# Shaping a nanobody against a Yersinia adhesin

This site on an adhesin from Yersinia enterocolitica posed a mixed chemical problem. Hydrophobic side chains lay among charged groups, glycine-rich loops and exposed backbone, so a binder had to cover nonpolar surface while compensating any polar groups it shielded from water. All structures and binding effects described here came from computational prediction, and none was measured.

Target sequence: MKEFAKKSLAIAVLMMTFGGGAHATVVGSQEVQARKTVERVDVFRVEFDASANKVSEGEQSVDTNVFTLKMSETAPHTEWGFFPVSSSRVGGASGGAMVDVHNPNKKVVLGARNMTWTGGIGREVGWYAEDTKPQFETSLYIPKGTRVDAGEYVFTAKAEVFAN

Starting nanobody (VHH): QVQLQESGGGLVQAGGSLRLSCAASGTTSRIVLTGWYRQAPGKEREFVATITRLGLTNYADSVKGRFTISRDNAKNTVYLQMNSLKPEDTAVYYCAVAVKPPNPLKPTKDYWGQGTQVTVSS

Numbering is sequential along each chain, not by an antibody scheme. Each step mutated the baseline, meaning the best nanobody so far.

## CDR2 and CDR3 contacts

Per the model, Gly55→Val in CDR2 probably enhanced recognition of the target. Both residues made a backbone hydrogen bond to target Asn164, and the valine side chain added no contact. Elsewhere, binder Ala96 began to pack against target Ile121. Replacing a flexible glycine may have steadied the loop, although the local contacts did not explain the gain. Val55 joined the baseline.

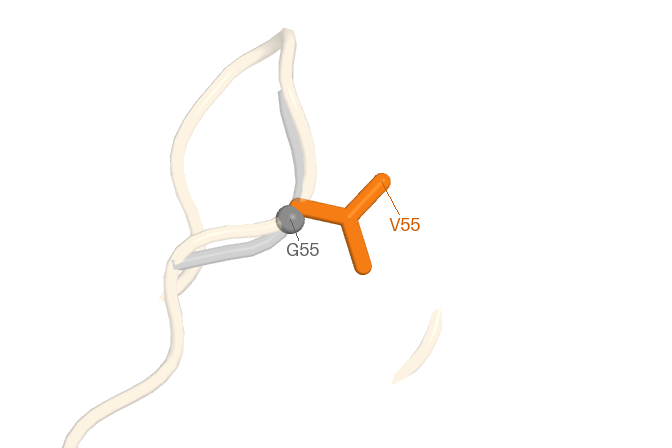
Gly55→Val, with the old residue gray and the new one orange; target residues, blue in the close-ups, are too distant to appear here. In every panel, a dashed line is a polar contact in that particular model; the text counts only contacts that most of the models share.

Adopting Asp110→Pro in CDR3 would, by prediction, have given a poorer binder than the baseline. Aspartate had rested against target Ile121, whereas proline only grazed it. Proline also restricts the backbone and lacks an amide hydrogen, so altered loop geometry may have added to the lost packing. Asp110 stayed.

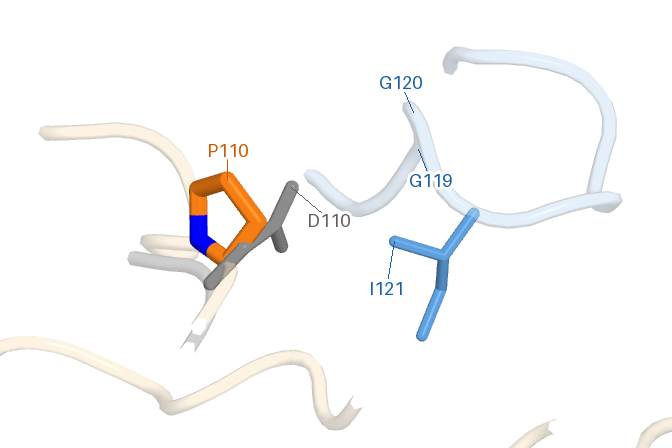
Asp110→Pro beside target Gly119, Gly120 and Ile121.

Taken as a pair, Thr52→Leu in CDR2 and Pro107→Lys in CDR3 appeared to disfavor predicted binding strongly. Thr52 had lain at the edge of target Glu79, Arg123 and Glu130, while Pro107 leaned on target Trp117. The variant could not be placed reliably and was dropped. A larger, nonpolar residue among charges or the loss of proline against an aromatic ring could each have been responsible.

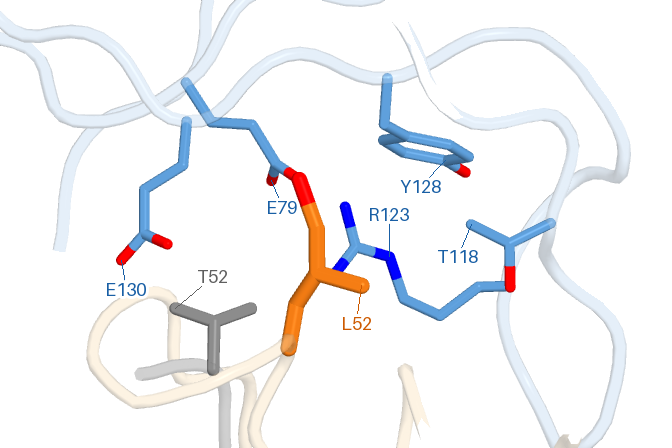
Thr52→Leu near target Glu79, Arg123, Tyr128 and Glu130.

Following Thr108→Ser in CDR3, modelled binding was reduced. Serine preserved both the main-chain hydrogen bond with target Trp117 and the packing against target Thr118. Its neighbours shifted, however: binder Pro107 left target Trp117 for target Ser94, which also gained a hydrogen bond from the backbone of binder Leu105. Threonine's methyl group may have helped hold the loop in position, and Thr108 was retained.

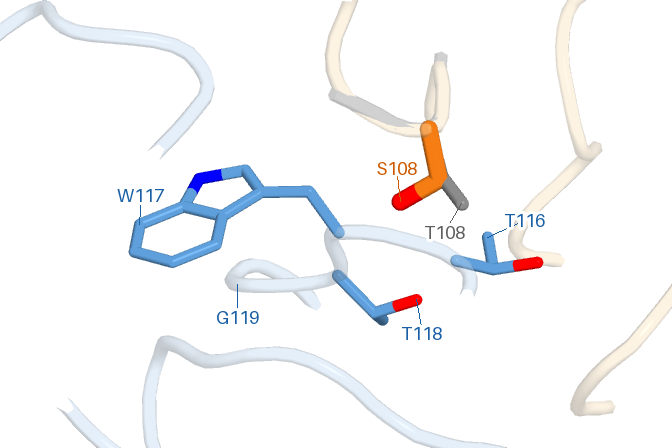
Thr108→Ser alongside target Thr116, Trp117, Thr118 and Gly119.

## CDR1 and the CDR2 patch

Scoring of Ser29→Asp in CDR1 placed it about level with the baseline in predicted binding. Neither residue made a lasting contact with the target, so the added negative charge apparently had little to attract or repel. The baseline kept serine at this step.

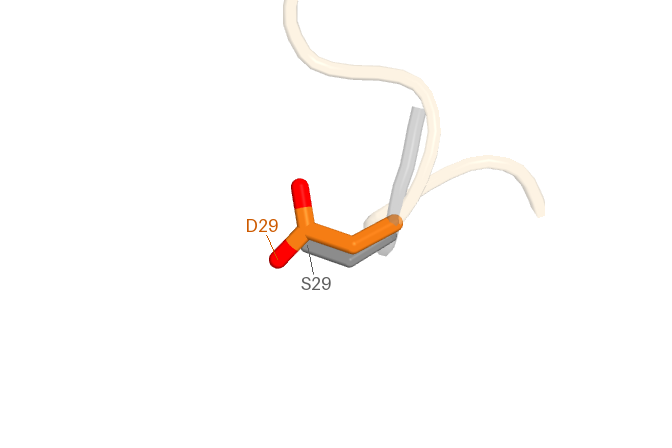
Ser29→Asp, with no target residue near enough to be drawn.

According to the model, Thr52→Tyr in CDR2 probably impaired recognition severely. The small threonine had just brushed target Glu79, Arg123 and Glu130, and no dependable binding arrangement emerged with tyrosine. Together with the earlier leucine variant, this suggested limited room at position 52, even for a side chain that retained a hydroxyl. Thr52 remained.

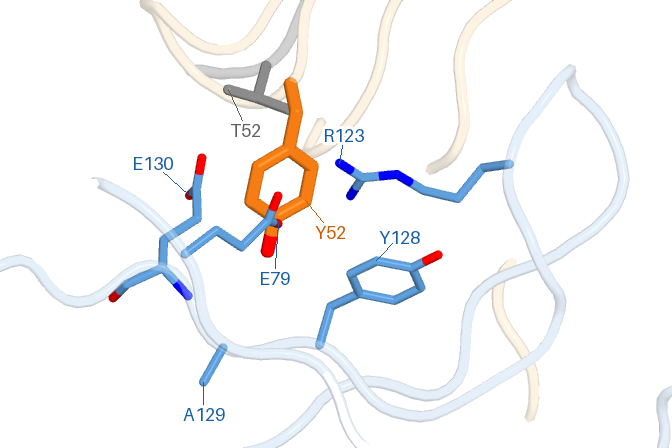
Thr52→Tyr laid onto the earlier design's pose, near target Glu79, Arg123, Tyr128 and Glu130.

Had Leu56→His and Thr57→Ala in CDR2 gone ahead, the baseline would have been by far the better predicted binder. Leu56 had nestled against target Glu79, Phe162, Ala163 and Asn164, and Thr57 had hydrogen-bonded to that asparagine through backbone and side chain. Histidine made the packing residue more polar, while alanine removed a hydroxyl. Either could explain why the variant's placement became uncertain, and neither was kept.

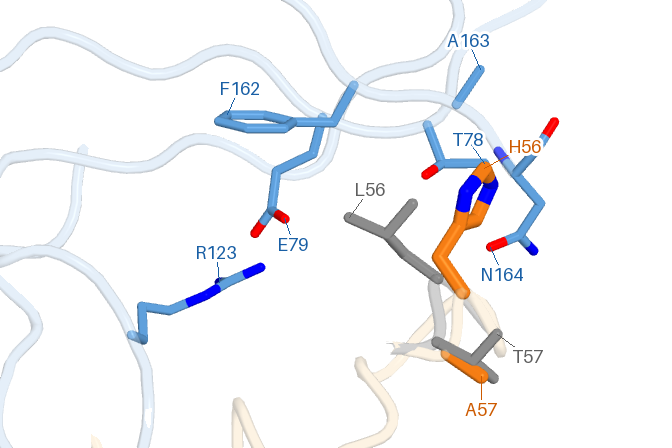
Leu56→His and Thr57→Ala overlaid on the earlier pose, with target Glu79, Phe162, Ala163 and Asn164.

Taken together, Leu56→Ile in CDR2 and Pro107→Gly in CDR3 appeared to weaken computed binding greatly. The model found no convincing complex, and the pair was discarded. Isoleucine branches closer to the backbone than leucine and may have fitted poorly by target Phe162. Glycine removed the ring that had met target Trp117 and probably loosened CDR3. This step could not separate those effects.

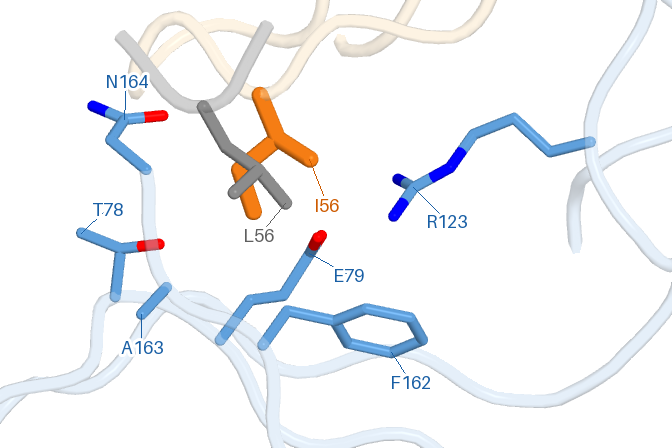
Leu56→Ile beside target Glu79, Phe162, Ala163 and Asn164.

After Arg53→Asp and Leu54→Tyr in CDR2, predicted binding fell sharply. Arg53 had formed a salt bridge with target Glu130, Leu54 had packed against target Thr78 and Glu130, and both had hydrogen-bonded to the glutamate through their backbones. The variant had no trustworthy pose. Repulsion between carboxylates was a plausible cause, as was crowding by tyrosine, and the baseline stood.

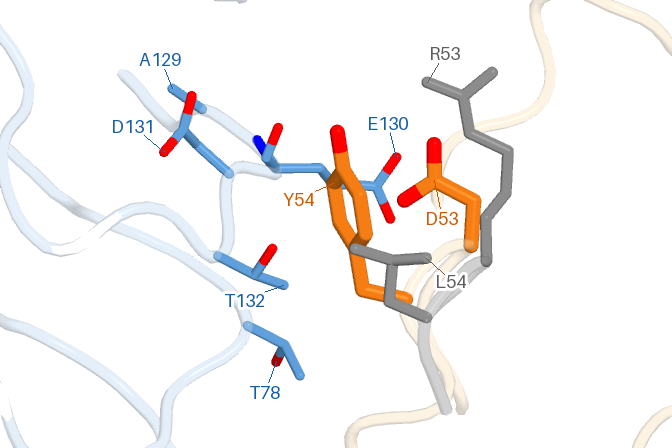
Arg53→Asp and Leu54→Tyr laid onto the earlier pose, near target Thr78, Glu130, Asp131 and Thr132.

## Around the target's glycine-rich loop

Scoring of Leu33→Phe in CDR1 with Lys106→Leu in CDR3 put the pair above the baseline in predicted binding. Phenylalanine kept leucine's contacts with target Ile121 and Arg123 and also reached target Gly119. Position 106 had no persistent contact before or after. The broad ring plausibly covered the loop better, though neither mutation was tested alone.

Elsewhere, binder Thr52 gained a hydrogen bond to target Glu130, while binder Arg53 stopped packing against that residue. Binder Tyr37 lost a hydrogen bond to the backbone of target Gly122, and binder Ala96 lost its packing against target Ile121. Both mutations were carried forward.

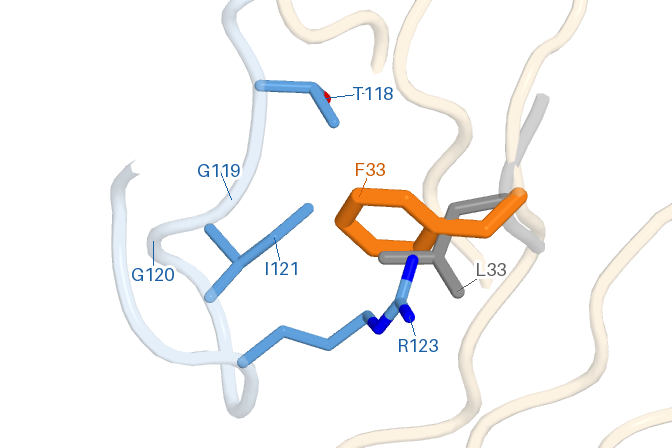
Leu33→Phe with target Gly119, Gly120, Ile121 and Arg123.

In the model, Val32→Pro in CDR1 probably did major harm to recognition. Valine had only skimmed target Thr116, Thr118 and Glu130, so lost contact alone seemed too small a reason for the variant's unresolved placement. Proline may instead have distorted the backbone that presented the neighbouring binder Phe33. Val32 was kept.

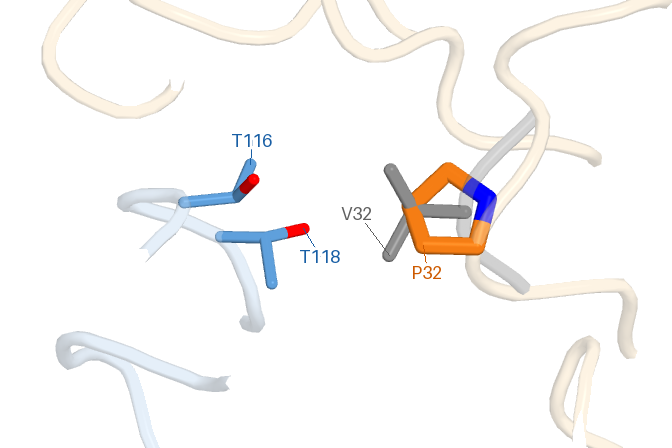
Val32→Pro superimposed on the earlier pose, beside target Thr116 and Thr118.

With Thr50→Glu in CDR2 and Leu106→Phe in CDR3, the design was expected to bind less well than the baseline. Threonine had made only glancing contact with target Ile121 and Arg123, whereas glutamate packed against the arginine and formed a salt bridge. Position 106 still had no steady partner. However, binder Phe33 lost its packing with target Gly119, as did binder Phe47 with target Gly122. The new ion pair may not have repaid those losses and the cost of desolvating a charge. Neither mutation was adopted.

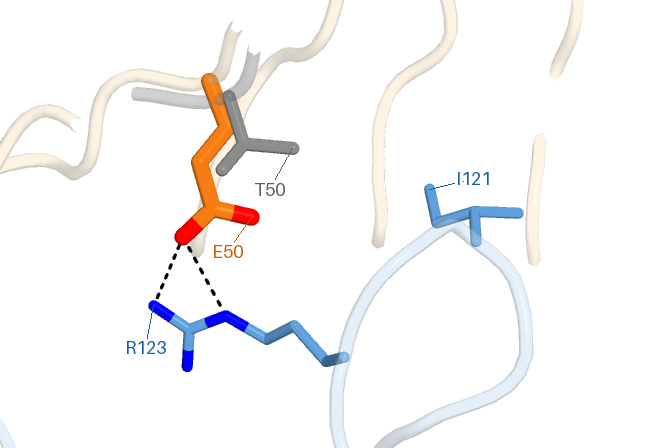
Thr50→Glu next to target Ile121 and Arg123.

## CDR3 and its companion loops

Taken jointly, Ser29→Asp in CDR1 and Leu105→Phe in CDR3 appeared to favor predicted binding. Position 29 again lacked a stable contact. Leu105 had rested on target Tyr141 and Pro143, while phenylalanine kept the proline contact and exchanged the tyrosine for target Val109 and Gly111. Because Ser29→Asp alone had been about neutral on an earlier baseline, the ring's fit to this largely nonpolar patch was the likelier cause. Both mutations entered the baseline.

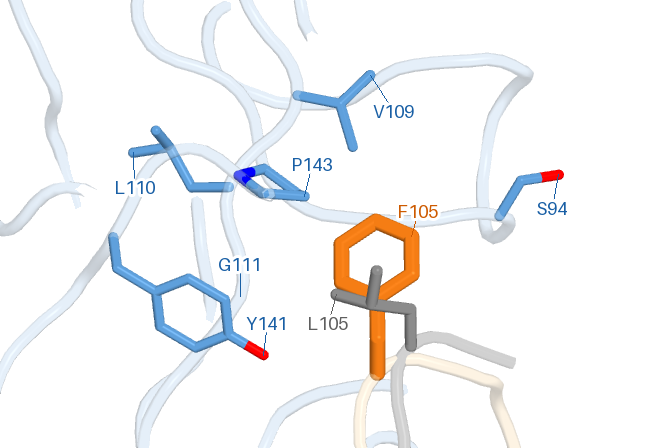
Leu105→Phe among target Val109, Gly111, Tyr141 and Pro143.

Following Arg53→Tyr and Leu56→Gly in CDR2, computed binding was greatly reduced. Tyrosine could not reproduce arginine's salt bridge to target Glu130, and glycine had no side chain to lay against target Glu79, Phe162, Ala163 and Asn164. No reliable complex emerged, and the share due to each mutation remained unknown. The pair was set aside.

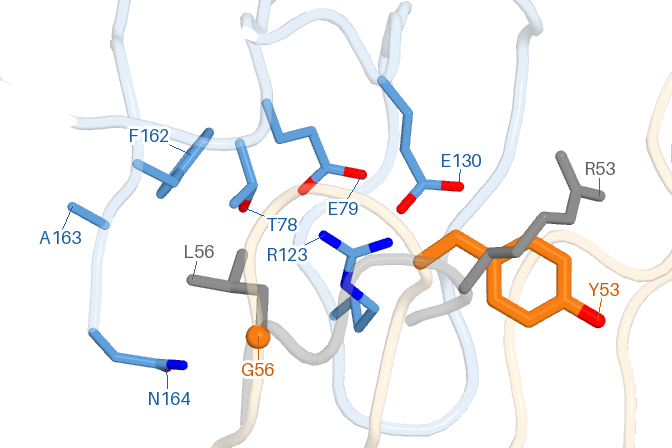
Arg53→Tyr and Leu56→Gly laid onto the earlier pose, with target Glu79, Glu130, Phe162 and Asn164.

Scoring of Ala98→Glu and Phe105→Met, both in CDR3, placed them far below the baseline in predicted binding. Alanine had scarcely reached target Thr118. Glutamate hydrogen-bonded to that threonine and the backbone of target Gly119, packed against target Gly119 and Ile121, and formed a salt bridge with target Arg123. Methionine met target Tyr141 in place of Val109, Gly111 and Pro143.

Binder Arg53 and Pro107 gained packing against target Glu130 and Ser94, respectively. Meanwhile, binder Phe33 and Phe47 lost their contacts with target glycines, and binder Thr52 lost its hydrogen bond to target Glu130. Burying a charge, displacing neighbours or removing the aromatic ring may have outweighed the new contacts. The baseline was unchanged.

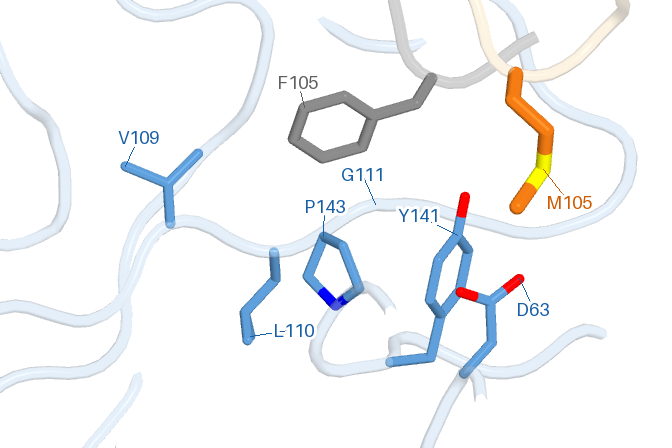
Phe105→Met near target Val109, Gly111, Tyr141 and Pro143.

Per the model, Thr108→Asn in CDR3 probably impaired recognition heavily. Threonine had paired its backbone with that of target Trp117 while packing against and hydrogen-bonding to target Thr118. The asparagine variant could not be positioned with confidence. Since serine had also fallen short, threonine's branched shape seemed to matter beyond its polarity, and it was retained.

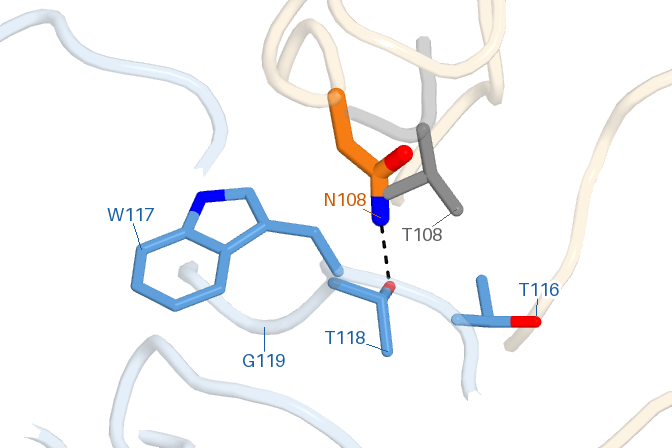
Thr108→Asn beside target Thr116, Trp117, Thr118 and Gly119.

## The whole interface

The best design overall carried Ser29→Asp, Leu33→Phe, Gly55→Val, Leu105→Phe and Lys106→Leu. It ranked far above the starting nanobody in predicted binding, with a confidently modelled interface.

Final sequence: QVQLQESGGGLVQAGGSLRLSCAASGTTDRIVFTGWYRQAPGKEREFVATITRLVLTNYADSVKGRFTISRDNAKNTVYLQMNSLKPEDTAVYYCAVAVKPPNPFLPTKDYWGQGTQVTVSS

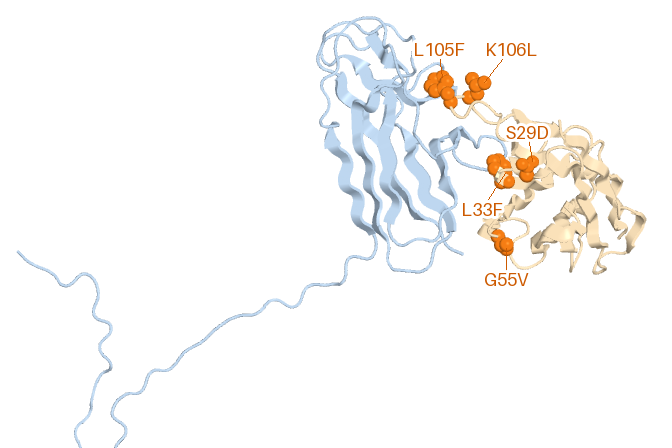
The final complex, with the target pale blue, the binder pale orange and side chains that differ from the start as orange spheres.

In CDR2, the predictions favored a small polar Thr52, a positive Arg53 and an aliphatic Leu54 around target Glu130. Binder Val55, Leu56 and Thr57 continued this surface, supplying hydrogen bonds and nonpolar packing at the target's C-terminal residues. Support for positions 53, 54, 56 and 57 came only from contacts and paired mutations.

The target's glycine-rich loop was covered by aromatic side chains, namely binder Phe33, Tyr37, Phe47 and Trp112, with binder Asp110 also against target Ile121. In CDR3, the predictions favored an aromatic ring at 105 by target Val109 and Pro143, proline at 107 against target Trp117, and threonine at 108 along the target's strand. Binder positions 29 and 106 made no steady contact.

The predictions argued against bulk at binder position 52, proline at 32 or 110, and serine or asparagine at 108. They also disfavored both variants that brought a glutamate to target Arg123, where a new salt bridge came with the loss of existing aromatic packing.